Student: How does a small protein grip a helical surface where a phenylalanine, a tyrosine and a leucine lie among charged and amide side chains? The greasy groups need covering, while any polar group that gets buried needs a partner. The target is a DUF4157 domain-containing protein from Vibrio, and the binder is a 66-residue minibinder.

Target: MKTVLKSLMLVVSIVSALGCQDKAEVYENPPGHLVEQIEAYFPLSIKYVRKNEEIALTRGEPLLPQYLEIARRIGIKHPEKVRVYYADKLPLPENESLLFQMQRLGLDSPYFTGNTFGYGVWISTKAKGDKLLLSHELIHVKQVEELGLDEFTKTYLLQLAIFGYRESPIELEAYEKAGNYL

Starting binder: MYEFLARLTVKEFYKLLRENLSDEDANLFLPPYDDDEDMVVVVEWGGQPYLFHFKGGLVDIYEEVQ

Backbone model:
Amino acid sequence: MKTVLKSLMLVVSIVSALGCQDKAEVYENPPGHLVEQIEAYFPLSIKYVRKNEEIALTRGEPLLPQYLEIARRIGIKHPEKVRVYYADKLPLPENESLLFQMQRLGLDSPYFTGNTFGYGVWISTKAKGDKLLLSHELIHVKQVEELGLDEFTKTYLLQLAIFGYRESPIELEAYEKAGNYL
Amino acid sequence: MYEFLARLTVKEFYKLLRENLSDEDANLFLPPYDDDEDMVVVVEWGGQPYLFHFKGGLVDIYEEVQ
């Protein structure tokens, strides 16, 4: 059995290397396989996102007055709905397929200290009091209000697949604007 | 014809694949799986067809026989 298991390596018969492409052009006309993959993972992704939002809405704290003002300046329509959940660890999926994707894309880093799931914002306890971090996550709340949770989730996954985390427009906006409203 | 080789949990199966393949190669051949699904994947390994039957959080692995 163990010897047979070692022989189960998958062999890719033909692997075409994609050349350098204009990322803006790819995003406007994404490869069909990539779109199909995002759609296939969406049910797992949205279930995970909604679960983590519910935890934060149940166990989290409302925004303090100074952050309510920041959220209003960012343009969040319903800042009173935001709950911030301070946790020792940010969440990871229990589903192995989704966990594989997060690990492959480097999204399971212990150095991440915040995540936004709709109106539920998770902050690592080691980053409690970091105004810039919380403002960054609040910009994602604004983005969710504008797109809706489902469309935000799909847009995020597509941008991640095309641009990677550091060059995704959704993340660049949050990084570029996080200091503007402090 | 396919003969049964092994039964693994989905977690054990993903660990085995990641120990033997790059993440990008595994990504090309691994569809998403939720434990309430019944799913079959057929792949070729070293010129040999294998069948993976995902059901109830388990993966049954079969090898094609000549």

Tutor: The structures and binding outcomes here are all computer predictions, not measurements. At the start, binder Y14 and R18 in helix 1 and D23, A26 and N27 in helix 2 surround target F100. Binder E24 pairs with target R104, and the binder loop from P32 to D34 reaches target Y41, K47 and S97. Each variant is compared with its parent, the best design so far.

Student: What does R18K do in helix 1?

Tutor: Predicted binding is reduced. Arginine lies against target F100 and hydrogen bonds to target Q103, whereas lysine keeps only the F100 contact. The binder shifts, and its N27 loses hydrogen bonds to target Q37 and Q101. Since the charge is conserved, arginine's reach and branched hydrogen-bonding group probably matter.

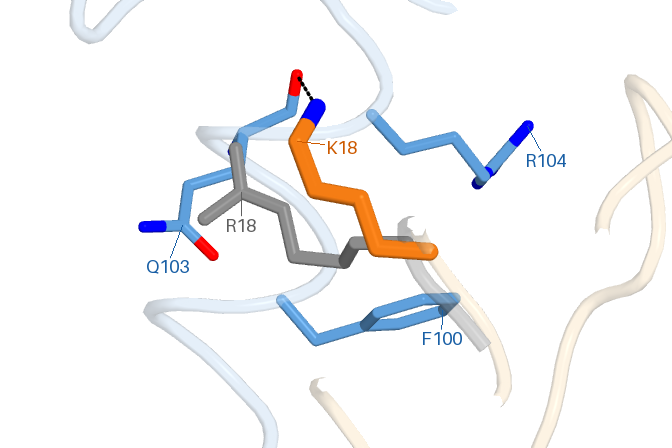
R18K beside target F100, Q103 and R104, with the old side chain gray, the new one orange and target residues blue. These views use one predicted model apiece and draw its polar contacts as dashes; the discussion ignores those that don't recur across predictions.

Student: What about L17I+E24R+P32Y+I61V?

Tutor: It scores far below the parent, with no reliable placement on the target. E24R puts a positive charge where glutamate paired with target R104, and P32Y puts a large ring where proline fitted against target A40 and Y41. Either could hurt, but neither is separated from the milder edits.

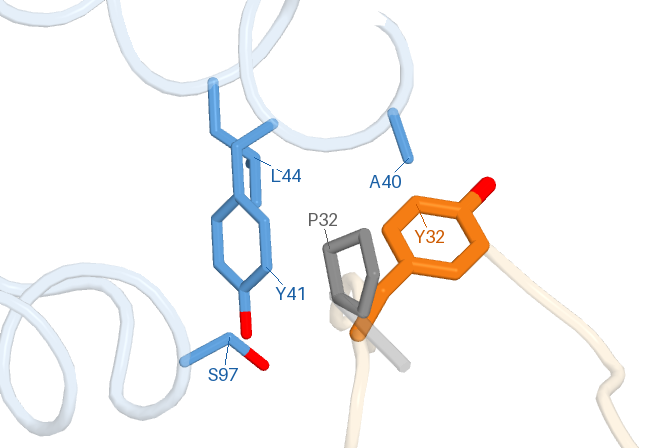
P32Y overlaid on the parent's pose, near target A40, Y41, L44 and S97.

Student: How does L8F+D23W+N27Y+F52M fare?

Tutor: The predicted loss is large, and the bound arrangement becomes uncertain. In the parent, binder L8 and F52 make no lasting target contact, while D23 and N27 both rest against target F100 and R104. Bulky aromatics may crowd that patch and disrupt the asparagine's hydrogen bonds.

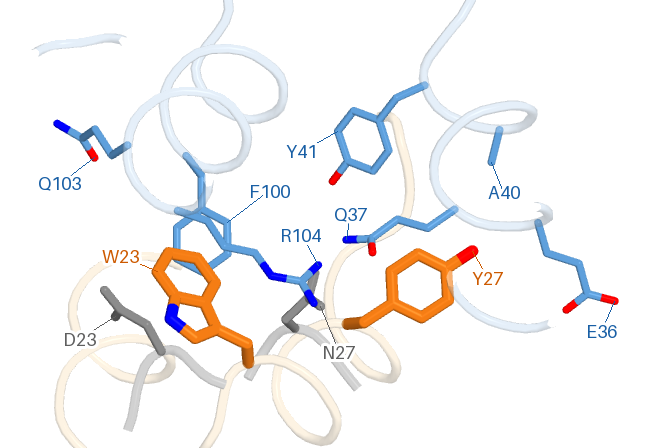
N27Y and D23W, with target residues including Q37, F100 and R104.

Student: And K11R+L21F+N27L+G46E?

Tutor: Predicted binding falls sharply, and no dependable complex emerges. Leucine is about the size of binder N27, but its side chain cannot hydrogen bond to target Q37 or Q101. That is a plausible cause, though the other edits, including K11R beside target E96, could contribute.

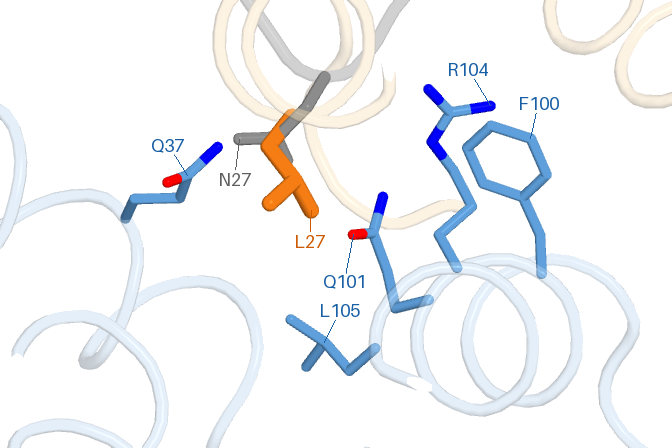
N27L among target Q37, F100, Q101, R104 and L105.

Student: What happens with L5Q+Y14M+Y33A+G46N?

Tutor: This also scores far below the parent, without a trustworthy binding geometry. Y14M removes the ring lying across target E96, S97 and F100. Binder Y33 bonds to target N95 and S97 through its backbone, which alanine retains, but its ring might help shape the loop. The individual effects remain unresolved.

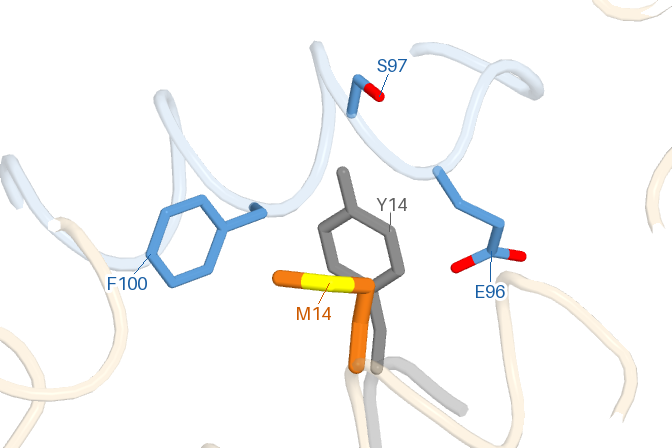
Y14M superimposed on the parent's pose, beside target E96, S97 and F100.

Student: What does L17P do on its own, in helix 1?

Tutor: It brings a predicted loss. Leucine only grazes target L8, while proline meets target F100 in a shifted complex. Meanwhile binder Y14 loses its hydrogen bond to target S97, and binder D23 and A26 separate from target R104 and F100, respectively. Proline lacks the backbone hydrogen a helix uses, so distortion is a reasonable inference.

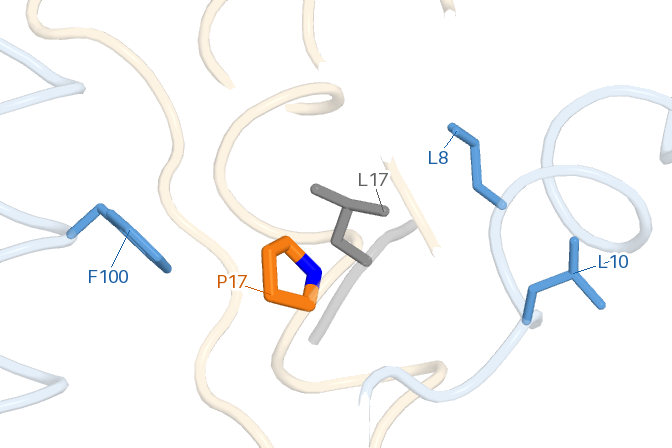
L17P with target L8, L10 and F100.

Student: And A26I, in helix 2?

Tutor: Predicted binding is improved, and this variant becomes the parent. Both side chains touch target F100, but isoleucine offers more hydrocarbon and probably covers the ring more fully. The binder also resettles so that its E24 lies against target R104, adding to their salt bridge.

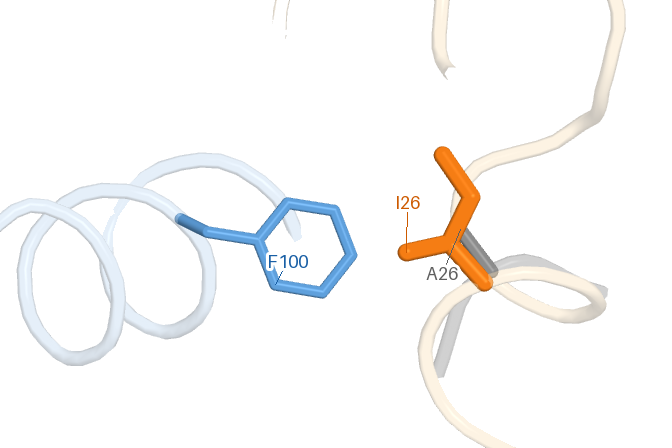
A26I beside target F100, with the old binder overlaid on the new pose.

Student: With I26 in place, what does the loop edit P31Y do?

Tutor: It gives a large predicted loss. Proline lightly brushes target Y41 and S97, and tyrosine gains a backbone hydrogen bond to S97. However, the binder moves: despite some new contacts, its D23 stops packing against target F100 and R104, and its E24 loses packing against R104. Proline's rigidity may help keep the loop and helix 2 aligned.

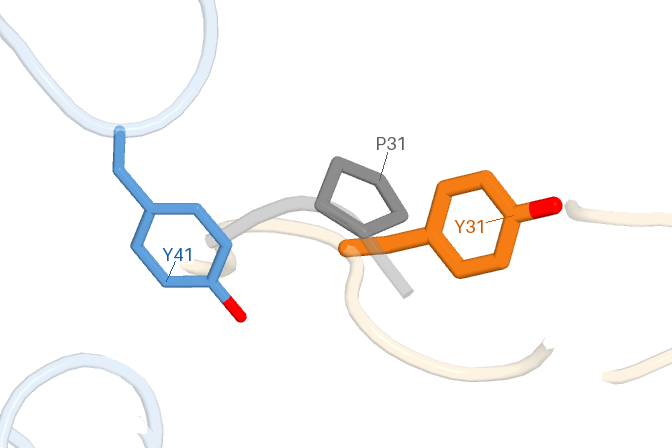
P31Y near target Y41, with the old binder overlaid on the new pose.

Student: How about D36Q, further along that loop?

Tutor: Predicted binding is greatly reduced, and the binder cannot be placed with confidence. Its D36 has no consistent target partner in the parent, so the contacts do not explain this result.

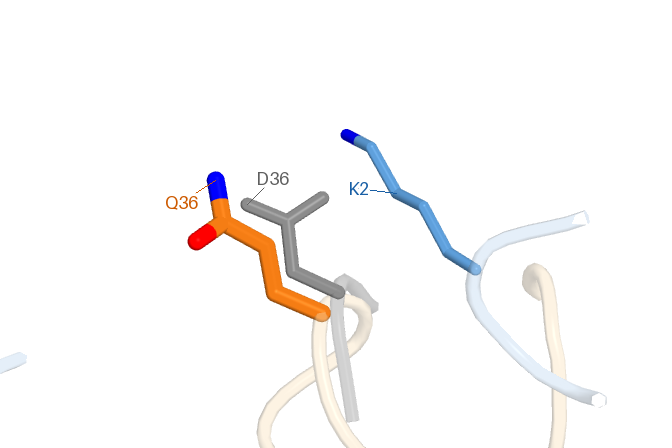
D36Q laid over the parent's pose, with target K2.

Student: And D34W, in the same loop?

Tutor: That scores far below the parent and yields no convincing complex. Aspartate sits against target L44 and forms a salt bridge with target K47. Tryptophan might suit a leucine neighbour, but it gives up the charge pair and may be too large for the space.

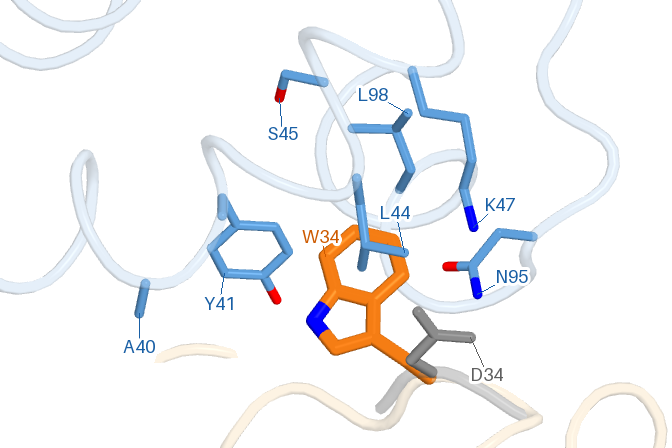
D34W laid over the parent's pose, with target residues including Y41, L44 and K47.

Student: What comes of Y14F+F29M+V40A+L58K?

Tutor: A predicted gain, so all four edits pass into the new parent. Binder F14 still covers target E96, S97 and F100, although the tyrosine's hydrogen bond to S97 is gone. F29M gives up faint contact with target V12 and I14, and binder strand positions 40 and 58 have no stable target contact before or after. As the binder shifts, its N27 gains a hydrogen bond to target R104, while its E24 loses packing there but keeps the salt bridge. No single edit can take the credit.

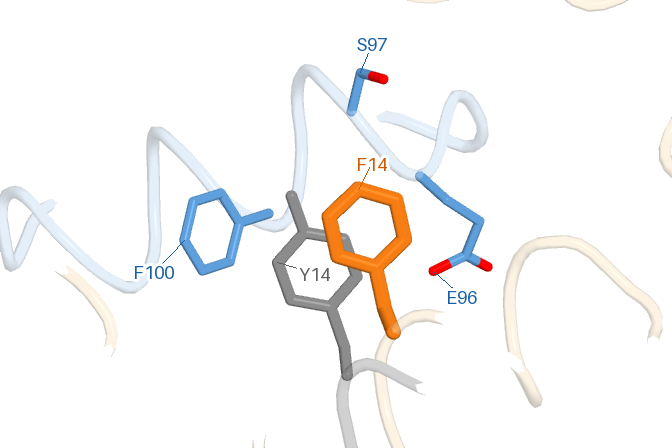
Y14F against target E96, S97 and F100.

Student: What does the loop edit D38F do to this parent?

Tutor: Predicted binding drops steeply. Neither aspartate nor phenylalanine engages the target steadily, and binder E24 even regains packing against target R104. The contacts leave the loss unexplained.

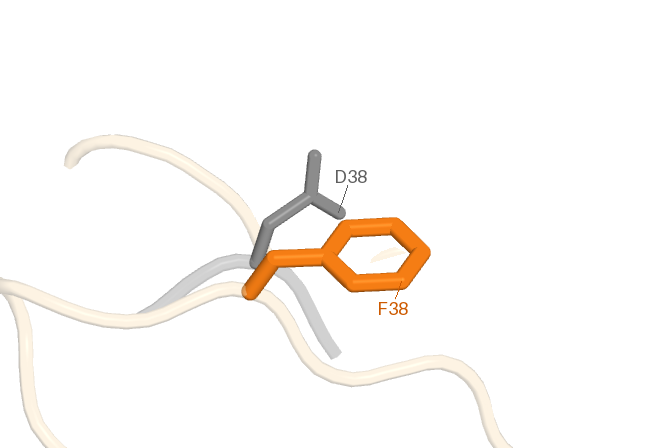
D38F with the old binder overlaid on the new pose and no target residue close enough to draw.

Student: And D25Q+L30I+Y33W+A40T?

Tutor: It scores far below the parent. Binder W33 keeps the backbone bonds to target N95 and S97 and adds packing against E96 and S97, while binder K11 gains a salt bridge to E96. But binder F14 loses those same packing partners, and N27 loses its bond to target R104. Tryptophan may be displacing F14, though the other edits, which make little or no target contact, could act through the fold.

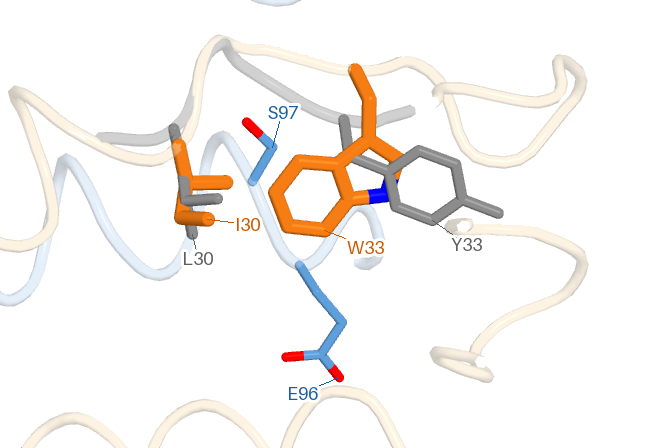
Y33W and L30I with target E96 and S97, the old binder overlaid on the new pose.

Student: How does D23F+N27Q+V42I+E44W compare?

Tutor: The predicted loss is large. Binder D23 and N27 both meet target R104 in the parent, but neither replacement holds on to the target. The binder repositions, making some new contacts while losing its salt bridges to target R104 and K47. Glutamine preserves the amide, so its extra length may be a problem, although this combination cannot establish that.

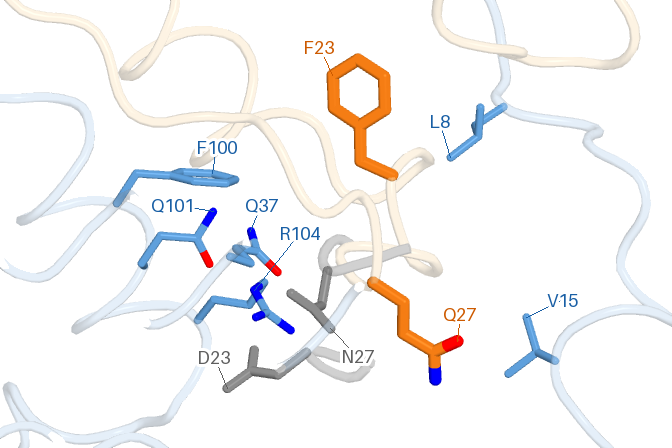
N27Q and D23F, with target residues including Q37, F100, Q101 and R104.

Student: What about E24R+N27A+M29V+E44G?

Tutor: Predicted binding is much reduced. Binder R24 loses the salt bridge to target R104 and merely skims target S13. Binder A27 touches target F100 and makes a backbone bond to Q101, but cannot reproduce the asparagine's network. In the shifted complex, binder D23 and I26 also leave F100. Charge reversal and amide removal are both likely contributors.

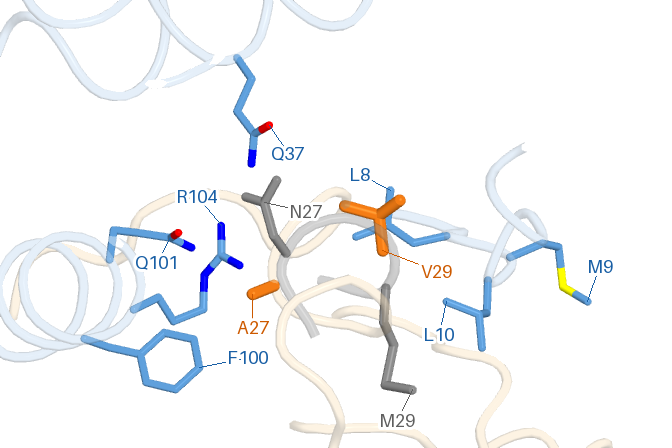
N27A and M29V, with target residues including M9, Q37, F100 and Q101.

Student: And F14W, in helix 1?

Tutor: It brings a large predicted loss. Tryptophan touches target E96, S97 and F100, just as phenylalanine does, but the binder shifts and its K11 leaves E96. New contacts from binder N27 to target F100 and binder D36 to target K47 do not compensate. The larger ring may fit less well, though the contacts explain the size of the loss poorly.

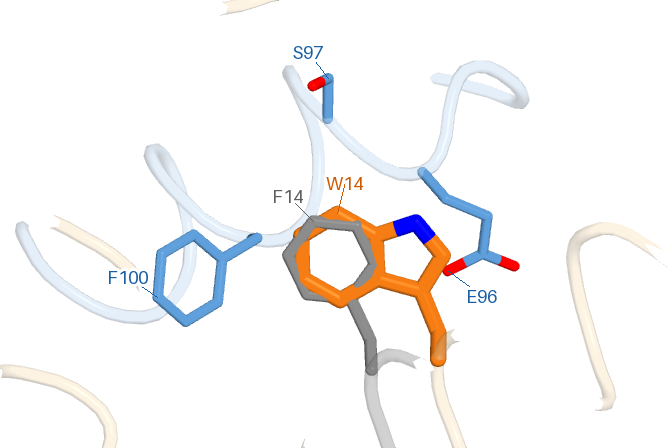
F14W against target E96, S97 and F100.

Student: Which design comes out best overall?

Tutor: The one carrying Y14F+A26I+F29M+V40A+L58K. Its predicted binding is far above that of the start, and its interface is modelled with confidence.

Final binder: MYEFLARLTVKEFFKLLRENLSDEDINLMLPPYDDDEDMAVVVEWGGQPYLFHFKGGKVDIYEEVQ

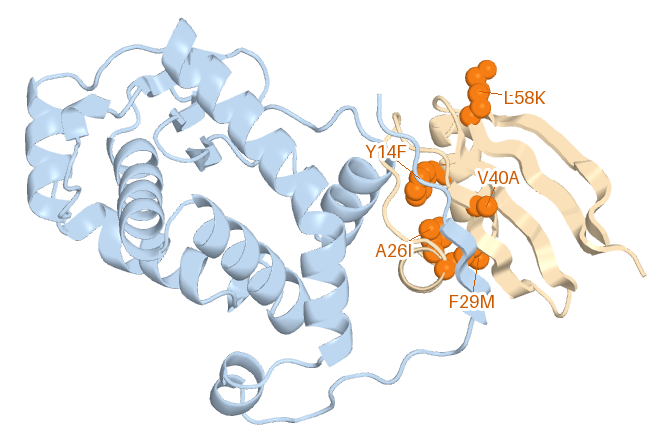
The whole final complex, with the target pale blue, the binder pale orange and side chains that differ from the start as orange spheres.

Student: So what does this target want from a binder?

Tutor: The predictions favor fitted hydrophobic cover for target F100, from phenylalanine at binder position 14 and isoleucine at 26, bordered by polar partners. Binder R18 reaches target Q103, D23 lies against target F100 and R104, and E24 supplies the negative charge for R104. The short amide of binder N27 links target Q37, Q101 and R104, and every variant replacing it scores far lower, though always with other edits present.

Around that centre, they favor binder V10 and K11 against target E96, a compact P32 against target A40 and Y41, the backbone of Y33 facing target N95 and S97, and an acidic D34 beside target K47. They disfavor tryptophan at binder positions 14 and 34, lysine at 18, proline at 17 and probably a positive charge at 24. They also favor keeping binder P31, D36 and D38, where the edits tried bring large predicted losses even though the original residues hardly meet the target.